Antibody edits against an acyl carrier protein

The binder covers a largely helical face of an acyl carrier protein from a candidate division KSB1 bacterium. Hydrophobic and small hydroxyl-bearing side chains fill the middle of this surface, with acidic residues around it.

Target sequence: MNKKESASMTNDIITEVKEVIGSSVKTGIAPENMPDDLRLAGDSLDSMAVTSLVLGLEEHFGFTFDDEDLSAEAFETVATLSQLVEKKLNGVHA

Starting antibody Fv: VH: QVKLVQSGAEVKKPGASVKVSCKASGYTSTFYAFAWVRQAPGQGLEWIGEILPMFDKPNYAQKFQGRATMTADTSTSTVYMELSSLRSEDTAVYYCARDEVRSGGDGVWGQGTTVTVSS VL: DIQMTQSPSSLSASVGDRVTITCQASQDIYIYLNWYQQKPGKAPKLLIYYADKLQSGVPSRFSGSGSGTDYTFTISSLQPEDIATYYCQQLYSFPRTFGGGTKVEIK

The predicted pose of the binder on its target:
Amino acid sequence: MNKKESASMTNDIITEVKEVIGSSVKTGIAPENMPDDLRLAGDSLDSMAVTSLVLGLEEHFGFTFDDEDLSAEAFETVATLSQLVEKKLNGVHA
Amino acid sequence: QVKLVQSGAEVKKPGASVKVSCKASGYTSTFYAFAWVRQAPGQGLEWIGEILPMFDKPNYAQKFQGRATMTADTSTSTVYMELSSLRSEDTAVYYCARDEVRSGGDGVWGQGTTVTVSS
Amino acid sequence: DIQMTQSPSSLSASVGDRVTITCQASQDIYIYLNWYQQKPGKAPKLLIYYADKLQSGVPSRFSGSGSGTDYTFTISSLQPEDIATYYCQQLYSFPRTFGGGTKVEIK
Repeated sequence: MNKKESASMTNDIITEVKEVIGSSVKTGIAPENMPDDLRLAGDSLDSMAVTSLVLGLEEHFGFTFDDEDLSAEAFETVATLSQLVEKKLNGVHA
Repeated sequence: QVKLVQSGAEVKKPGASVKVSCKASGYTSTFYAFAWVRQAPGQGLEWIGEILPMFDKPNYAQKFQGRATMTADTSTSTVYMELSSLRSEDTAVYYCARDEVRSGGDGVWGQGTTVTVSS
Repeated sequence: DIQMTQSPSSLSASVGDRVTITCQASQDIYIYLNWYQQKPGKAPKLLIYYADKLQSGVPSRFSGSGSGTDYTFTISSLQPEDIATYYCQQLYSFPRTFGGGTKVEIK
């Protein structure tokens, strides 16, 4: 249960984040083909895309970002954004 | 709370350039976009463009493309708008405003900078 | 560019009257619309965001509604301090276009 469930939970989050990115941001890459290190910060994010992505993640995962969560570092890649989402999901009960 | 403080009034001749600054004080992050909006005397609001300092990514209205340059200095929490090849029609009050991501609108506005272009 | 047609350009009403201002977008803007109040010599102040959401600290007599291309701003009971010019702004696409404004006066 331990290692496999943890890896499965992390992979589920990354997969779901990729789906939300695909509906929110014009990347030119289907969600299932997005590498985990895909950079979001380059030409993909303008203020409209960022707004759509933040709202999409909040609705999909059922949490609200704090202002401190919203940073260039967190939104740099698919992986860093997924780590932020995982932190929010785990920290909701703290 | 965030406060936006803009640079002082400018008087310019036609053909010159002007650079207006907008300094954010209090709590803020580079994640938020900053818009520039102007208002000619007796006229409505006109959107010039915005910059997202986190990605150093400006977007300009087509009317200002090639004349407006927006930049950000994240170390000083200051954004700038430079308008070149000034004409008398550019006489206006120039506002900066910070867009909050979740609000989608400009929730905090600077006090405005009057730019007068006259010969 | 998305054109925002705001009506009327001006109006006069009595204290206590219901005031209605409309904005029509040249295409669907999917509720990405704000309403601002501007008093003479002052910067605009956000009142309503995303068509119908009241900004913090704004009196409840202000409200917004609409969808698609047609949006409405309402002051349920006009007060003397509501004398101002009101603007809509679409936020769906760049440039983020403003309506022409509505000057509200007390008769």

All structures and outcomes here are computed, not measured, so any effect on binding may be mistaken. Binder residues carry HC or LC for the heavy or light chain, and unprefixed residues belong to the target. Numbering runs sequentially along each chain. Each design is made from, and compared with, the best so far, called the incumbent.

1. HC D99->I, in CDR-H3, is disfavored by the calculation. The aspartate has no steady contact with the target, yet with isoleucine the complex cannot be placed confidently. Contacts do not explain this, though the aspartate may help shape the loop.

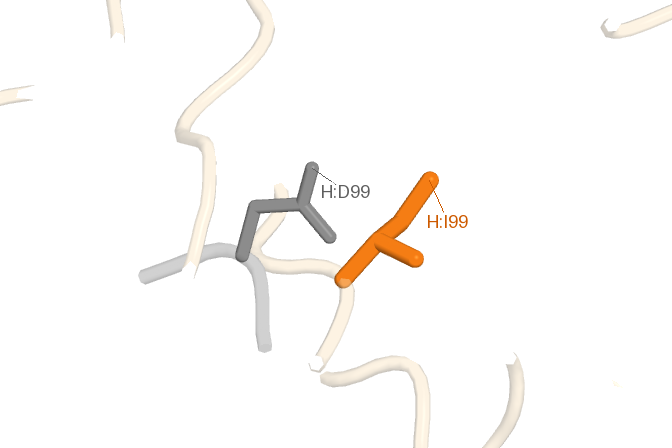
HC D99->I, with no target residue near enough to draw; in the close-ups, old side chains are gray, new ones orange and target residues blue. Here and below, any dashes link polar atoms that lie close in one sampled model; the text counts only contacts that most of the models share.

2. Combining HC L52->Y in CDR-H2 with HC R102->D in CDR-H3 is expected to reduce affinity. In the incumbent, the leucine rests against D46, while the arginine forms a salt bridge with E58 and a hydrogen bond to the F65 backbone. The edited complex has no reliable pose. Putting an acid near E58 is a plausible cause, but the bulkier tyrosine could contribute.

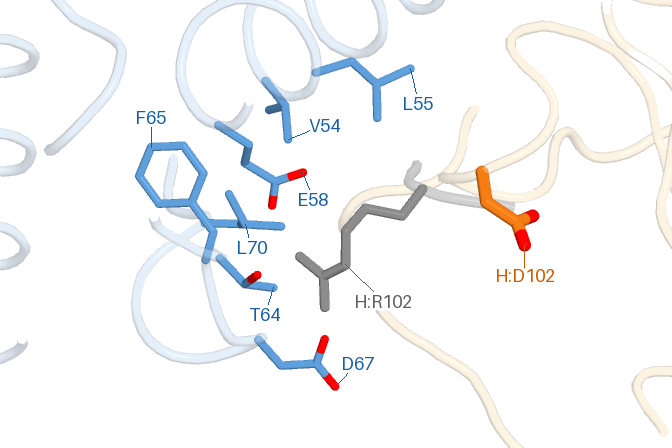
HC R102->D with nearby target residues, including E58 and F65.

3. With HC F31->M in CDR-H1 and LC L91->V in CDR-L3, the design is more likely to bind, by the model, and becomes the incumbent. Methionine keeps the phenylalanine's contacts with V50, L70, S71 and F75 but gives up V54. The valine, like the leucine before it, only grazes M48. Elsewhere, the HC V101 backbone gains a hydrogen bond to T51. A flexible side chain may let the loops settle better, although neither edit is tested alone.

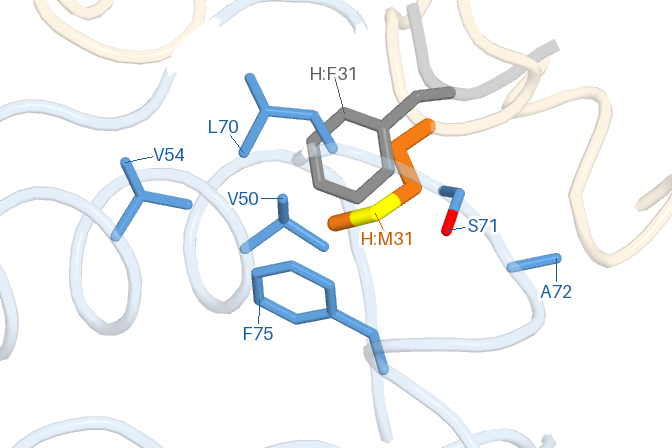
HC F31->M with target V50, V54, L70, S71, A72 and F75.

4. The calculation disfavors HC G104->E, in CDR-H3. Glycine only brushes T51, whereas glutamate lies against both M48 and T51. The added contact may not repay the cost of partly burying a charge with no positive partner on the target.

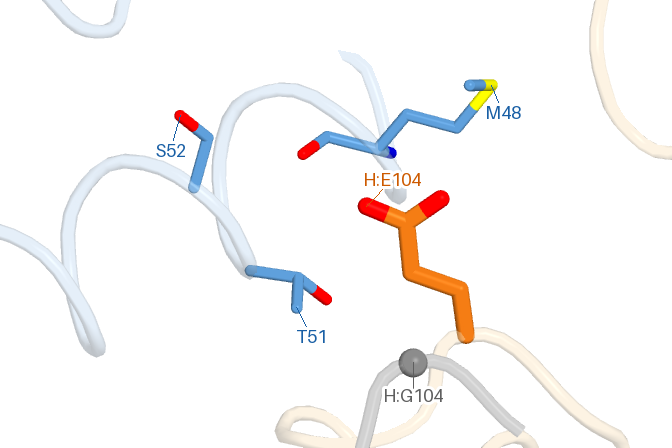
HC G104->E beside target M48, T51 and S52.

5. LC Y50->Q, in CDR-L2, leaves predicted affinity about the same, so the incumbent stays. Tyrosine lightly touches T51 and L55, and glutamine retains only the faint L55 contact, while HC V101 picks up L70. The ring seems to contribute little here.

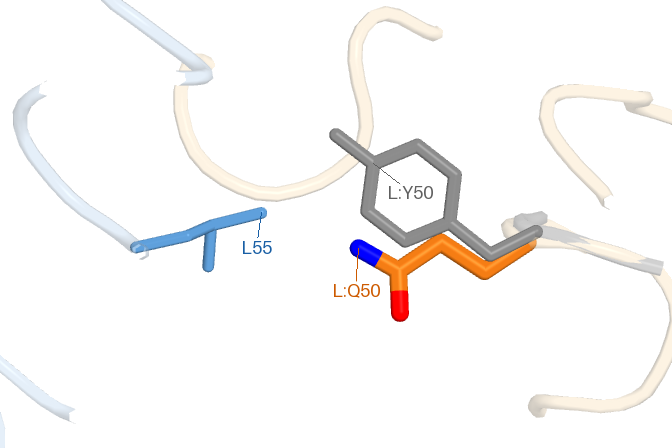
LC Y50->Q near target L55, with the old binder laid onto the new pose.

6. Two CDR-H1 edits, HC M31->N and HC A33->N, make the design far less likely to bind, by the model. The methionine had been seated among V50, L70, S71 and F75, and the alanine just reached S47. With the asparagines, no trustworthy placement emerges. A short polar amide probably suits the greasy patch poorly, and the other may crowd S47, but the two effects cannot be separated.

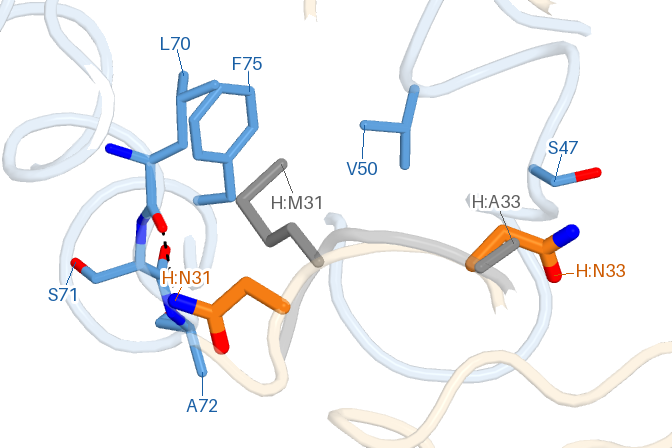
HC M31->N and HC A33->N with target S47, V50, L70, S71, A72 and F75.

7. On its own, LC R96->K in CDR-L3 is expected to enhance affinity, and it is carried forward. Lysine preserves the arginine's hydrogen bond to S47 and adds packing against M48. Its slimmer end presumably fits beside the methionine more easily than a broad guanidinium group, while keeping the charge.

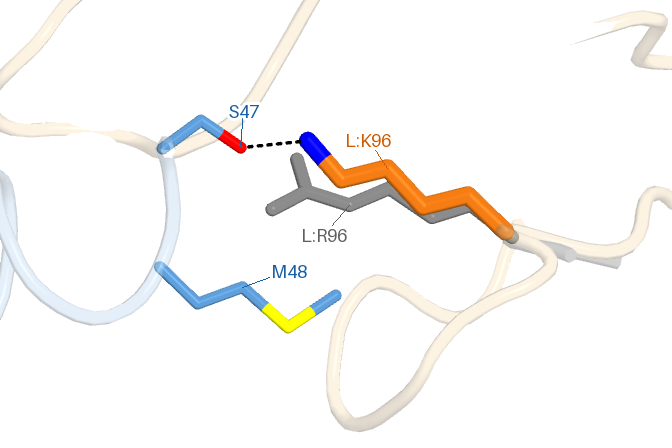
LC R96->K beside target S47 and M48.

8. HC S29->Y in CDR-H1, paired with HC R102->L, is disfavored by the calculation. Serine's hydrogen bond to the L70 backbone gives way to a glancing tyrosine contact. Leucine lies against T51 and V54, losing the arginine's L55 packing, E58 salt bridge and bond to the F65 backbone. HC V101 also loses its T51 hydrogen bond and V54 contact, though HC Y32 gains L70. The new packing apparently cannot replace the polar anchors.

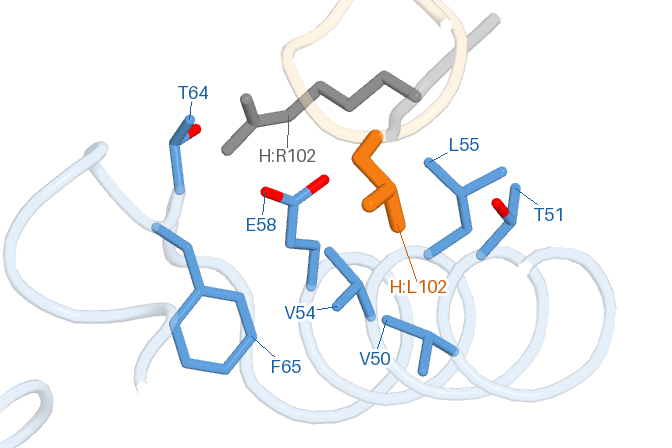
HC R102->L with target residues including T51, V54, L55, E58 and F65.

9. Making HC Y27->T in CDR-H1 and HC F55->Y in CDR-H2 has no clear effect on predicted binding, and neither is kept. Threonine drops the tyrosine's marginal contacts with D67 and E68. HC Y55 covers A41 and L45 just as phenylalanine does, which suggests that the ring does the work and the hydroxyl is merely tolerated.

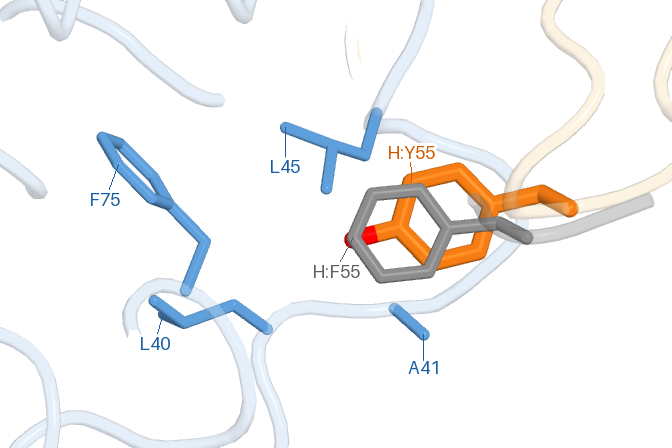
HC F55->Y with target L40, A41, L45 and F75.

10. The model rates HC K57->R in CDR-H2, together with LC F94->V in CDR-L3, as less likely to bind. Lysine hydrogen-bonds to the D43 backbone; arginine reaches the backbones of G42, D43 and L45 and also lies against D43. Valine, however, keeps only D46 of the phenylalanine's contacts and releases M48. Uncovering that methionine may outweigh the extra hydrogen bonds, though the arginine could carry its own cost.

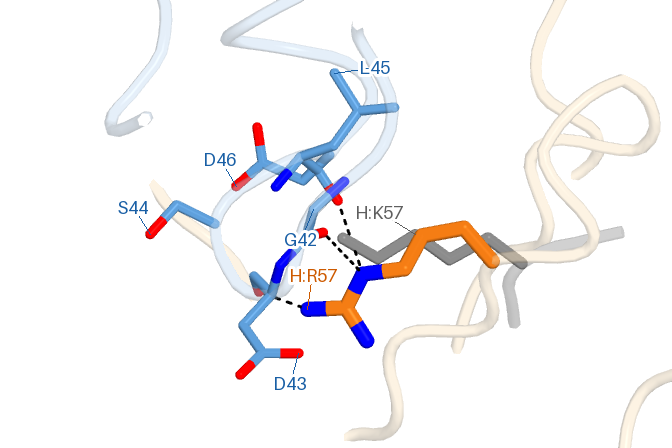
HC K57->R beside the target stretch from G42 to D46.

11. Lower affinity is expected from HC Y27->N with HC K57->I. Asparagine loses the light touch on D67 and E68, and isoleucine trades the hydrogen bond to the D43 backbone for a slight contact with L45. Since the HC Y27 ring could be removed in design 9 without evident harm, losing the lysine is the likelier cause.

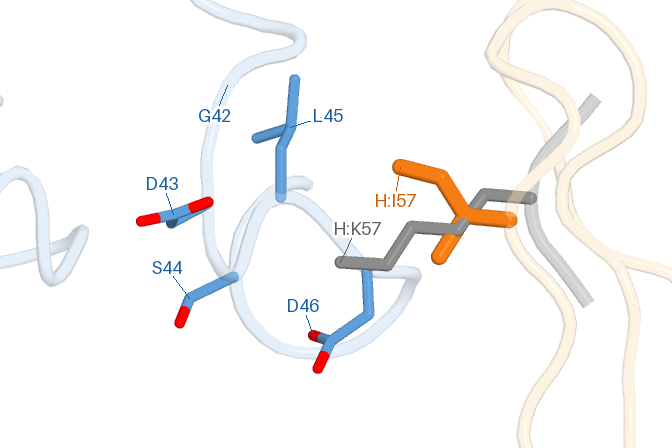
HC K57->I with target G42, D43, S44, L45 and D46.

12. HC E50->S and HC K57->Y, both in CDR-H2, are disfavored by the calculation. Serine scarcely reaches S47, to which the glutamate was hydrogen-bonded. Tyrosine leans on D43 and D46 but lacks the lysine's backbone bond. Each edit removes a polar link, so either could be responsible.

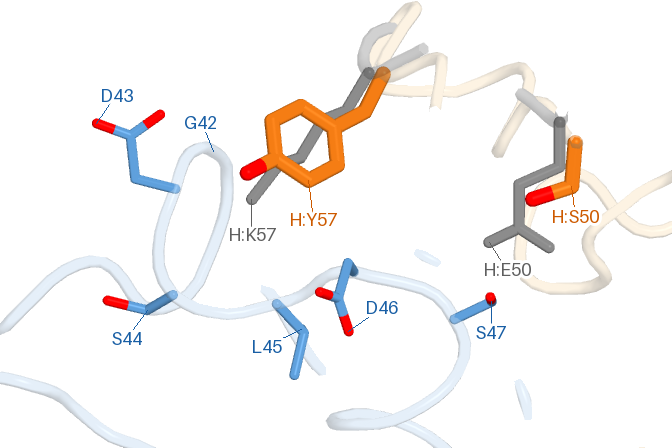
HC K57->Y and HC E50->S along the target from G42 to S47.

13. The calculation favors HC S103->T with HC G104->Q, in CDR-H3, giving a new incumbent. Neither old residue has a steady target contact. Threonine just touches T51, while glutamine hydrogen-bonds to S47, its backbone and T51, and nestles against S47, M48 and T51. The contacts point to glutamine, though it is not tested alone. Compare the glutamate of design 4: an amide has nearly the same shape, but is neutral and can donate hydrogen bonds.

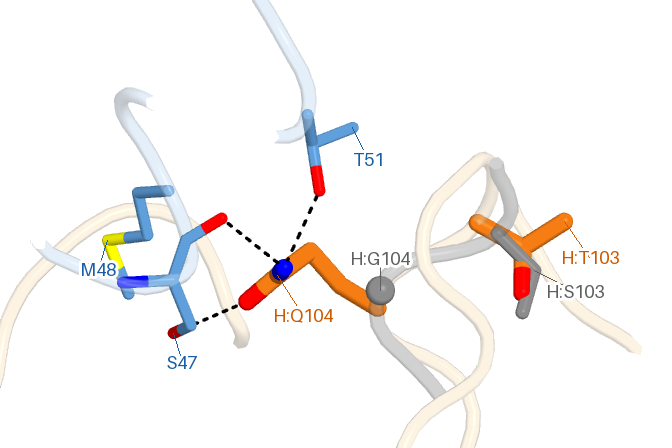
HC G104->Q and HC S103->T with target S47, M48 and T51.

14. HC A33->T with LC Y50->N is expected to reduce affinity sharply. Threonine presses on S47, which alanine barely met, and asparagine loses the tyrosine's light contacts with T51 and L55. HC S29 and HC V101 both lose their hold on L70. Because glutamine was tolerated at LC 50, and design 6 also enlarged HC A33, crowding near S47 is a reasonable but unproven explanation.

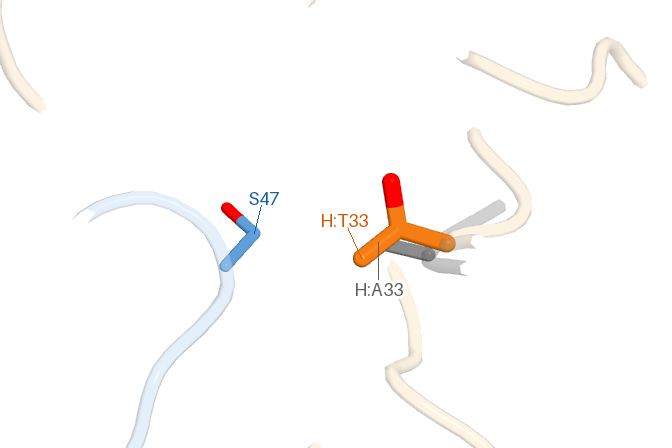
HC A33->T beside target S47.

15. HC M54->A in CDR-H2, combined with HC R102->K, is more likely to bind, by the model, and is kept. Alanine stays on A72 but gives up the methionine's contact with F75. Lysine preserves the E58 salt bridge, the F65 backbone bond and the L55 contact, and adds packing on V54 and E58. Its aliphatic stem may fit this helix better, although the smaller alanine could also help.

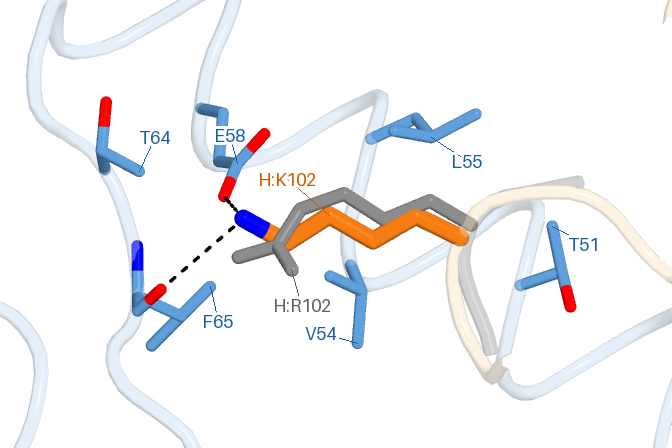
HC R102->K with target residues including V54, L55, E58 and F65.

Design 15 is the best overall, carrying HC F31->M, HC M54->A, HC R102->K, HC S103->T, HC G104->Q, LC L91->V and LC R96->K. The calculation strongly favors it over the start, with moderate confidence in the interface.

Final Fv: VH: QVKLVQSGAEVKKPGASVKVSCKASGYTSTMYAFAWVRQAPGQGLEWIGEILPAFDKPNYAQKFQGRATMTADTSTSTVYMELSSLRSEDTAVYYCARDEVKTQGDGVWGQGTTVTVSS VL: DIQMTQSPSSLSASVGDRVTITCQASQDIYIYLNWYQQKPGKAPKLLIYYADKLQSGVPSRFSGSGSGTDYTFTISSLQPEDIATYYCQQVYSFPKTFGGGTKVEIK

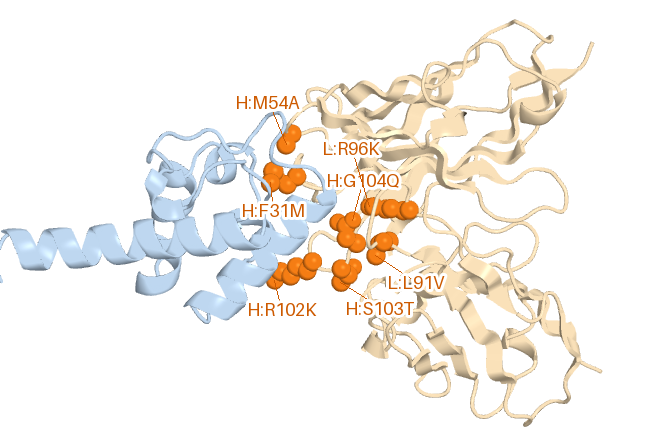
The whole final complex, with the target pale blue, the binder pale orange and side chains that differ from the start as orange spheres.

The predictions favor a binder that surrounds S47, M48 and T51 with hydrogen-bonding groups and close packing. That means lysine at LC 96, neutral glutamine at HC 104, and retaining HC E50 and LC F94, with the HC V101 backbone bonded to T51. The patch of V50, L70 and F75 appears to want a hydrophobic side chain such as methionine at HC 31, while A41 and L45 accept either ring tried at HC 55. At the edges, the preferred designs place lysine at HC 102 against E58, keep HC K57 by D43, and retain the hydrogen bonds from HC S29 to the L70 backbone and HC Y32 to D67.

The calculations argue against an acid at HC 104 and against isoleucine in place of HC D99. Less certainly, since those edits came in pairs, they discourage enlarging HC A33, putting a short polar residue at HC 31, or removing the positive charge at HC 57 or HC 102. Extra contact alone is no guarantee of better predicted binding, especially when it buries a charge or costs an existing polar anchor.